Student: The target is the ATP-dependent Clp protease adaptor protein ClpS.

Target sequence: MSTLEQVQEEVLVEEAVGINNEIVLYNDDVNTFDHVIETLVRVCDHTWEQAEQCAILVHYKGKCTVKTGELPKLKPQCSALLEAGLSAEII

Starting nanobody: QVQLQESGGGLVQAGGSLRLSCAASGRLSSLYPMGWYRQAPGKEREFVATIFGYGITYYADSVKGRFTISRDNAKNTVYLQMNSLKPEDTAVYYCAAADLFRLGIGVGAGGFDYWGQGTQVTVSS

This is the structural model for those sequences.
Amino acid sequence: MSTLEQVQEEVLVEEAVGINNEIVLYNDDVNTFDHVIETLVRVCDHTWEQAEQCAILVHYKGKCTVKTGELPKLKPQCSALLEAGLSAEII
Amino acid sequence: QVQLQESGGGLVQAGGSLRLSCAASGRLSSLYPMGWYRQAPGKEREFVATIFGYGITYYADSVKGRFTISRDNAKNTVYLQMNSLKPEDTAVYYCAAADLFRLGIGVGAGGFDYWGQGTQVTVSS
């Protein structure tokens, strides 16, 4: 059983009011785990364990959803990730 | 510098179990990732498992459910418990550790800086 199955288990909510957007973090060959973890804790309100889990998924599988929510909240968070040098986008 | 010494390899019949140990000497933070790789004759070294600083583990698909990586920080030792062994698991197993671990896999050995000399595991039919 892979850790990725646990994290990739998203609830597909076809009928939910206010379908939330997601910030997705992508891999890169520049940033260290320490930098990514510290940034996710600061910007996305992760615990250190959550941030490490995301970094592991990005490292091995190429991407990880790091935050969900309403677009107005996610925009400044995604901008902060980009300013920290991470590869992120809202979907 | 950091030196890694593997032990626990040997000959075992298919379906059997082995426990590998990797003792680290030198200055390693307990927060640094440590892992196991293996190399079969004529093949490239392949990833097996990593344990990260906060205790989260990650496994190659081929060993999930059969192998367990763990760490004893007091002894600076990482373990690989290998159960339900198959002939395909025959390889030299290498321990690895990193000072600085990059987000992407990059080139080379997956971001690890230090490597042990390896221990042979042979699984007979």
């Amino acid at each position: 059983m892979s850790t990725l199955e646990q994290v990739q288990e998203e609830v597909l909510v076809e009928e939910a009011v206010g379908i939330n957007n997601e910030i997705v973090l992508y891999n890169d060959d520049v940033n260290t785990f320490d930098h990514v973890i510290e940034t996710l804790v600061r910007v996305c309100d992760h615990t250190w364990e959550q941030a490490e889990q995301c970094a592991i998924l990005v490292h091995y599988k190429g991407k990880c959803t790091v935050k969900t929510g309403e677009l107005p909240k996610l925009k400044p968070q995604c901008s902060a990730l980009l300013e920290a040098g991470l590869s992120a986008e809202i979907i | 510098q950091v030196q890694l010494q593997e032990s626990g390899g040997g000959l075992v019949q298919a379906g059997g179990s082995l426990r590998l140990s990797c003792a680290a000497s030198g200055r390693l933070s307990s927060l640094y990732p440590m892992g196991w790789y293996r190399q079969a004759p004529g093949k490239e070294r392949e990833f097996v498992a990593t344990i990260f600083g906060y205790g989260i583990t990650y496994y190659a698909d081929s060993v999930k459910g059969r192998f367990t990586i763990s760490r004893d920080n007091a002894k600076n030792t990482v373990y690989l418990q290998m159960n339900s062994l198959k002939p395909e698991d025959t390889a030299v197993y290498y321990c690895a550790a990193a000072d600085l671990f990059r987000l992407g896999i990059g080139v080379g050995a997956g971001g690890f800086d230090y490597w042990g000399q390896g221990t042979q595991v042979t699984v007979s039919s």

All structures and outcomes here are computed predictions, not measurements.

What does Ile56Gly/Phe101Ser/Val107Pro do to the nanobody?

Tutor: It ranks far higher than the start and becomes the current lead. The starting design has no reliable placement on ClpS, so there are no old contacts to compare. Now Gly56 in CDR2 hydrogen-bonds through its backbone to target Glu52. In CDR3, Ser101 only grazes target Thr32 and Asp34, and Pro107 brushes target Asn27 and Asp29. Shedding bulk may let the loops settle, but no single mutation can take the credit.

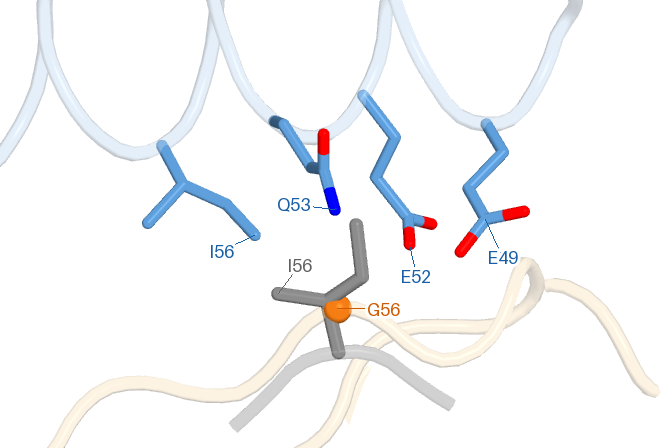
Binder Ile56Gly, with the old side chain gray, the new residue orange, and target Glu49, Glu52, Gln53 and Ile56 blue. Only one of the repeated predictions is pictured each time, with dashes for its possible hydrogen bonds; some don't hold up in repeat predictions, and the text doesn't count them.

Student: What about Leu103Phe on that background?

Tutor: Predicted affinity falls, so Leu103 stays. Leucine rests against target Phe33 and pairs with its backbone. Phenylalanine reaches further, to target residues including Val36, Ala55 and Val58, and the pose shifts. New backbone bonds form, but binder Ile105 loses its packing on target Asp28 and its bond to Asn31, and binder Leu100 loses its bond to target Asp34. The ring seems to compete for the site Ile105 occupies.

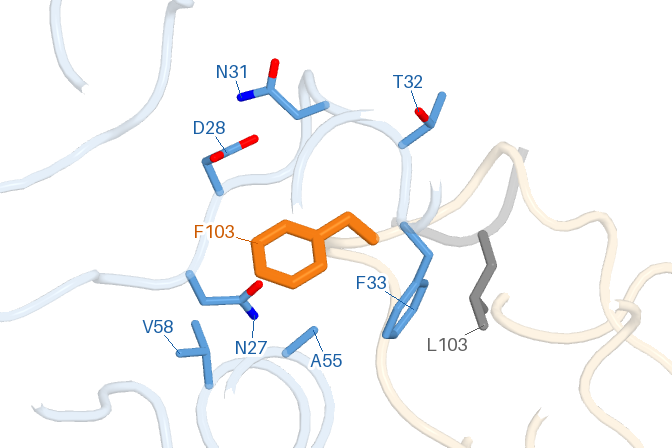
Leu103Phe near target Asn31, Phe33, Ala55 and Val58, with the old binder laid onto the new pose.

Student: How does Ile105Arg fare?

Tutor: It scores far below the current lead. Ile105 nestles against target Phe33, Val36, Ala55 and Val58, along with Asp28 and Asn31, while its backbone hydrogen-bonds to target Asn31 and His59. With arginine, no dependable complex emerges. A long, charged side chain probably suits this largely hydrophobic pocket poorly.

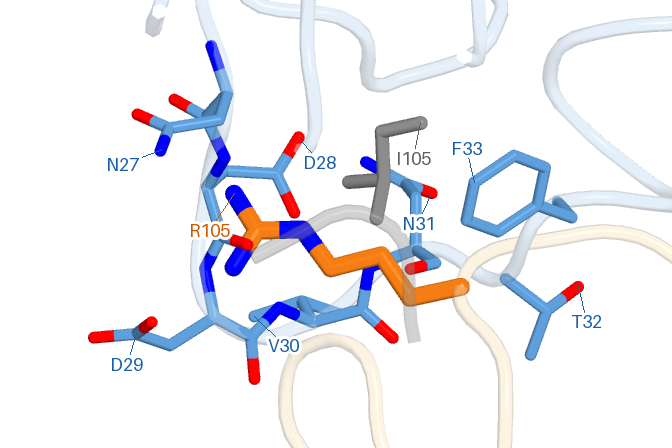
Ile105Arg overlaid on the earlier pose, near target Asp28, Asn31 and Phe33.

Student: And Ile105Ser?

Tutor: That is predicted to be strongly deleterious, and the binder's placement becomes uncertain. Serine is small enough to fit, but it would presumably leave the pocket underfilled and put a hydroxyl among nonpolar groups.

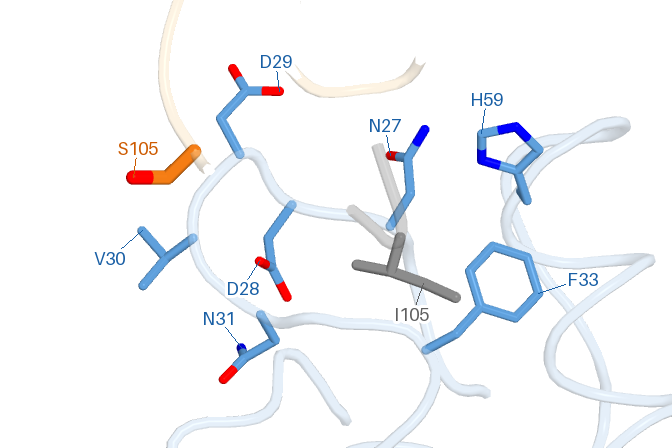
Ile105Ser on the earlier pose, with target Asp28, Asn31, Phe33 and His59.

Student: What happens next door with Gly106Ala?

Tutor: It ranks far lower. Gly106 forms a backbone-to-backbone hydrogen bond with target Asp28, whereas the alanine variant has no convincing docked position. There may be no room for a methyl group, or the loop may need backbone angles that only glycine adopts easily.

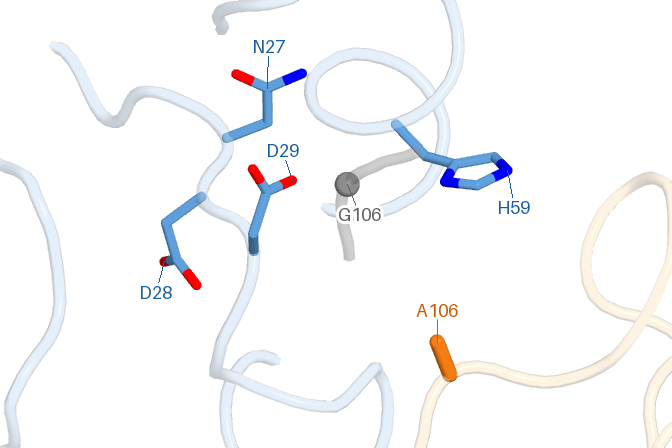
Gly106Ala on the earlier pose, beside target Asn27, Asp28, Asp29 and His59.

Student: How does the trial of Phe52Ile/Ser101Arg/Ala109Val turn out?

Tutor: The combination is computed to be highly unfavorable. In the current lead, Phe52 lies against target Phe33, Glu52, Ile56 and Tyr60, Ser101 makes only glancing contact, and Ala109 meets target Asp29. The variant cannot be placed reliably, and this trial cannot divide the blame among its mutations.

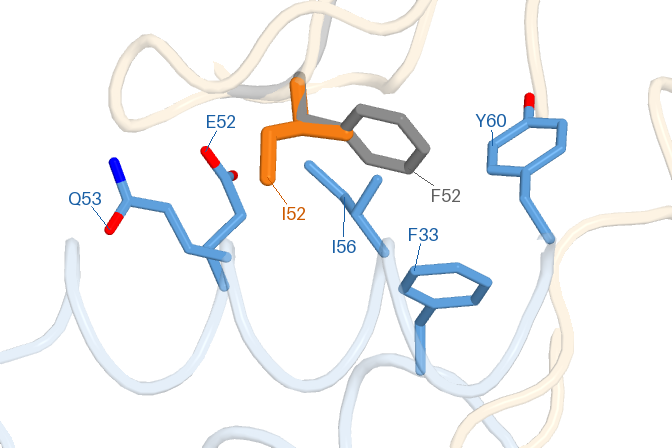
Phe52Ile on the earlier pose, among target Phe33, Glu52, Ile56 and Tyr60.

Student: What does Phe52Asn do alone?

Tutor: Predicted affinity falls sharply, leaving no well-defined complex. This isolates binder position 52. Its aromatic ring offers a broad nonpolar face to target Phe33, Ile56 and Tyr60, which a small polar amide probably cannot replace.

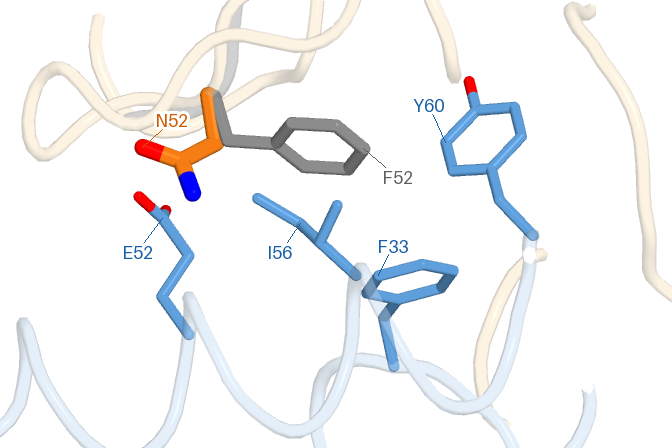
Phe52Asn on the earlier pose, facing target Phe33, Glu52, Ile56 and Tyr60.

Student: Where does Gly106Asp rank?

Tutor: Far lower than the current lead, with no trustworthy pose. Aspartate brings a negative charge to where glycine bonds with target Asp28. Repulsion could contribute, but neutral alanine also fares badly, so the loss of glycine is the simpler explanation.

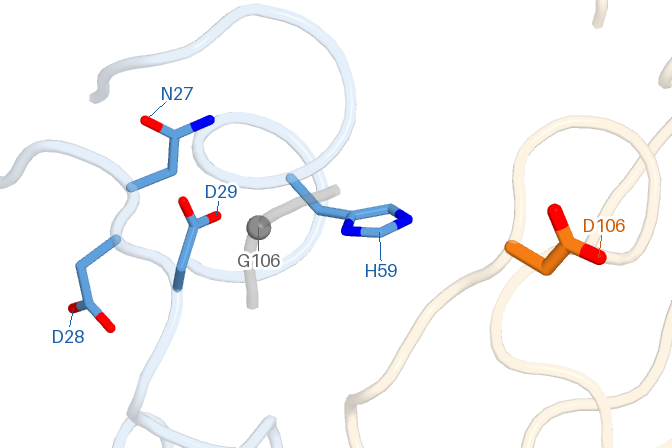
Gly106Asp on the earlier pose, near target Asp28, Asp29 and His59.

Student: And Ile105Pro?

Tutor: It scores far below the current lead, and its docking is unresolved. Proline lacks the backbone NH that can donate a hydrogen bond, and its ring restricts the chain. It likely disturbs both isoleucine's pairing with target Asn31 and its fit in the pocket.

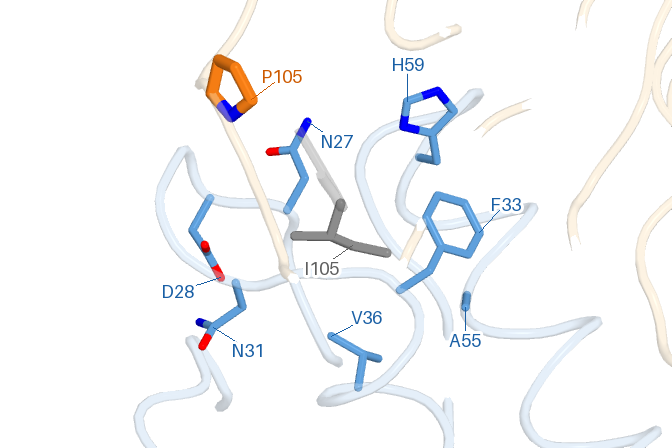
Ile105Pro on the earlier pose, with target Asn31, Phe33, Val36 and His59.

Student: What comes of Leu28Thr in CDR1?

Tutor: It is predicted to be beneficial and joins the current lead. Neither leucine nor threonine keeps a steady contact with ClpS, and elsewhere binder Tyr58 loses its packing against target Lys61. The contacts do not explain the gain.

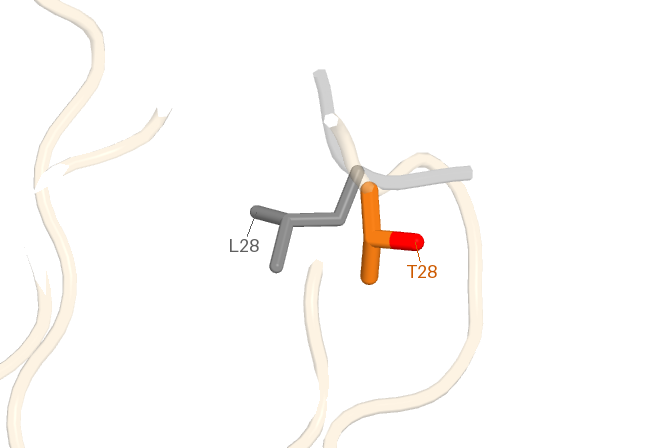
Leu28Thr, with no target residue close enough to be drawn.

Student: With Thr28 in place, what about Ile105Val?

Tutor: It ranks lower, so isoleucine stays. Valine keeps the backbone bonds to target Asn31 and His59 and still touches Asn31, Val36 and Val58, but it no longer packs against target Asp28, Phe33 or Ala55. One carbon shorter, it appears to fill the pocket less completely.

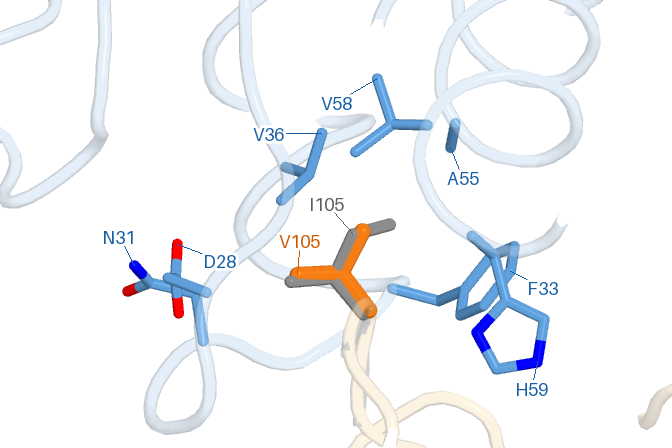
Ile105Val among target Asp28, Phe33, Val36, Ala55 and Val58.

Student: What is the effect of Ser101Asp?

Tutor: Predicted affinity drops steeply. Serine only skims target Thr32 and Asp34, yet the aspartate variant has no credible placement. Repulsion from target Asp34 is a plausible cause: a position that contributes little packing can still be sensitive to charge.

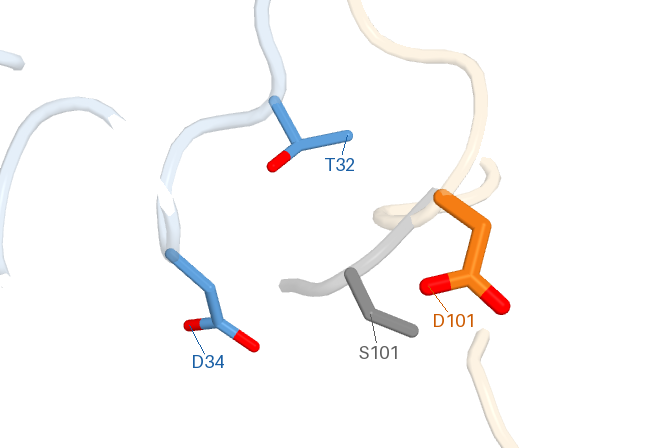
Ser101Asp beside target Thr32 and Asp34.

Student: How about Gly106Lys?

Tutor: It is computed to be very unfavorable. A positive charge might seem to complement target Asp28 and Asp29, but glycine's backbone pairing gives way to an uncertain pose. Neutral, acidic and basic replacements all fare badly, which points to space or backbone shape as the constraint.

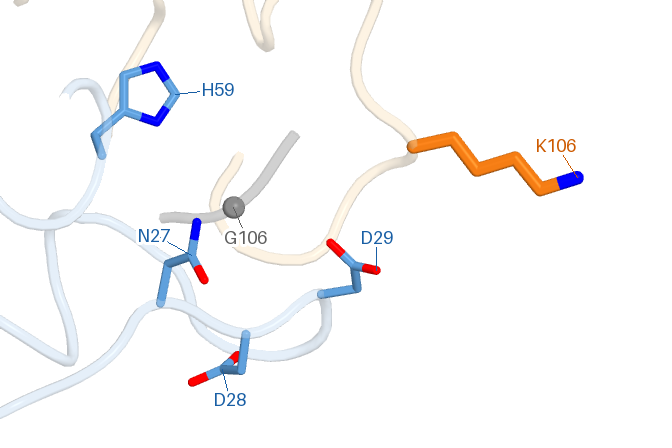
Gly106Lys on the earlier pose, near target Asn27, Asp28, Asp29 and His59.

Student: And Ile105Leu?

Tutor: It scores below the current lead. Leucine preserves the backbone bonds to target Asn31 and His59 and the contacts with Val36 and Val58. It picks up target Asn27 but gives up packing on Asp28, Asn31, Phe33 and Ala55. Since the two side chains are isomers, the pocket seems to care where the branch lies.

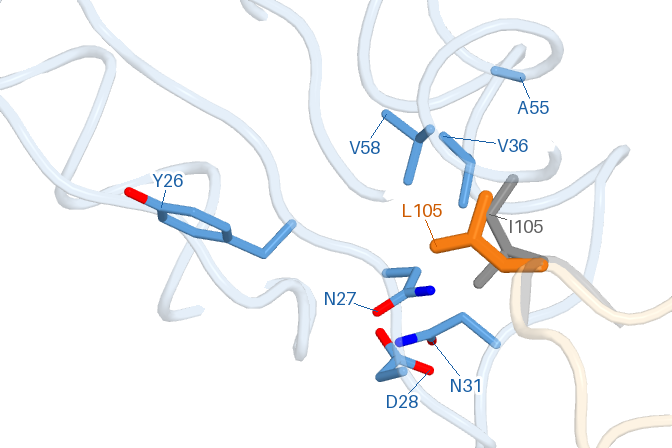
Ile105Leu among target Asn27, Asn31, Val36, Ala55 and Val58.

Student: What does Gly108Lys do?

Tutor: This mutation is predicted to be deleterious and is not kept. Glycine's backbone hydrogen-bonds to target Asp29, while lysine finds no lasting partner. Binder Tyr58 regains its contact with target Lys61, apparently too little to compensate.

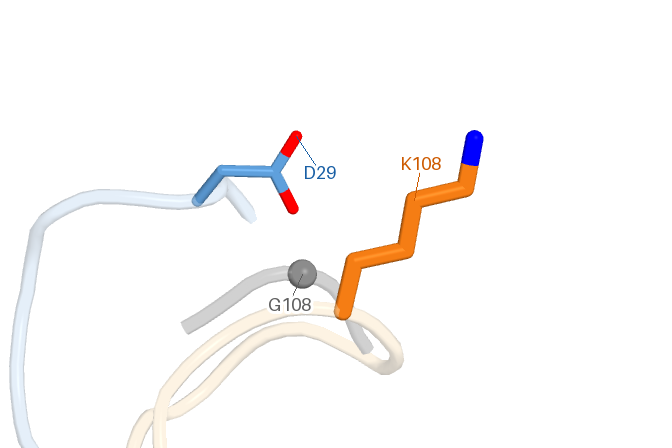
Gly108Lys next to target Asp29.

Student: How does Pro33Ala compare?

Tutor: It ranks higher and becomes the current lead. Neither residue at this CDR1 position steadily touches ClpS, but other contacts change. Binder Tyr32 now packs against target Phe33 and hydrogen-bonds to Glu52, and binder Tyr54 reaches target Ile37, although binder Leu100 loses its backbone bond to target Asp34. Removing proline's constraint may let the neighboring tyrosine approach the target.

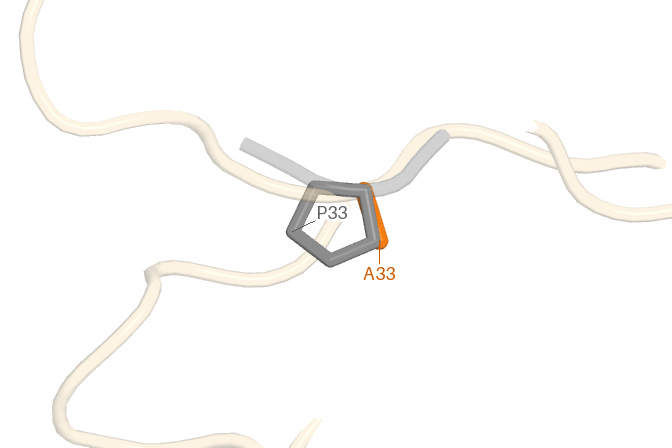
Pro33Ala, with no target residue near enough to show.

Student: Which design ranks highest overall?

Tutor: The one carrying Leu28Thr/Pro33Ala/Ile56Gly/Phe101Ser/Val107Pro. It scores far above the start, and its interface is predicted with confidence.

Final sequence: QVQLQESGGGLVQAGGSLRLSCAASGRTSSLYAMGWYRQAPGKEREFVATIFGYGGTYYADSVKGRFTISRDNAKNTVYLQMNSLKPEDTAVYYCAAADLSRLGIGPGAGGFDYWGQGTQVTVSS

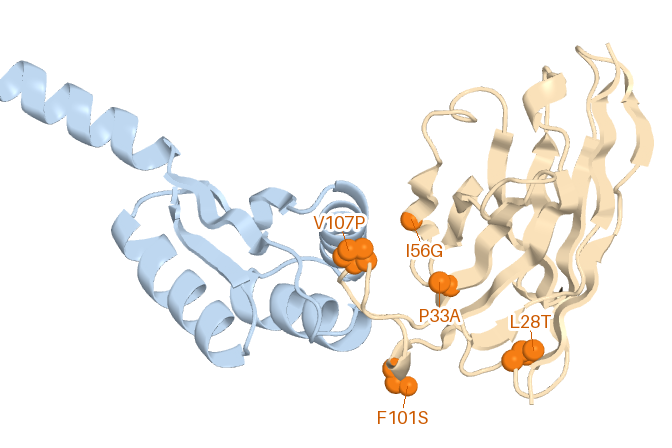
The whole final complex, with ClpS pale blue, the nanobody pale orange, and side chains that differ from the start as orange spheres.

Student: So what does this target want from a binder?

Tutor: The predictions favor a CDR3 that combines a closely fitted hydrophobic side chain with backbone hydrogen bonds. Binder Ile105 fills the pocket lined by target Phe33, Val36, Ala55 and Val58, while the backbones of binder residues 103 to 106 bond to target Phe33, His59, Asn31 and Asp28. At binder position 105, valine and leucine fall short, and arginine, serine and proline cost far more. Position 106 favors glycine over every replacement tried, and 103 favors leucine over phenylalanine.

They also favor aromatic side chains against the target's helices. Binder Phe52 covers target Phe33, Ile56 and Tyr60, with binder Tyr32, Phe47, Tyr54 and Tyr58 extending the contact surface. Target Glu52 takes hydrogen bonds from binder Tyr32 and the glycine-rich backbone of residues 53 to 56.

Away from direct contact, the predictions prefer Thr28 and Ala33 in the binder. At the edges, they argue against aspartate at binder position 101, beside target Asp34, and against giving up Gly106 or Gly108 for lysine merely because the nearby target loop is acidic.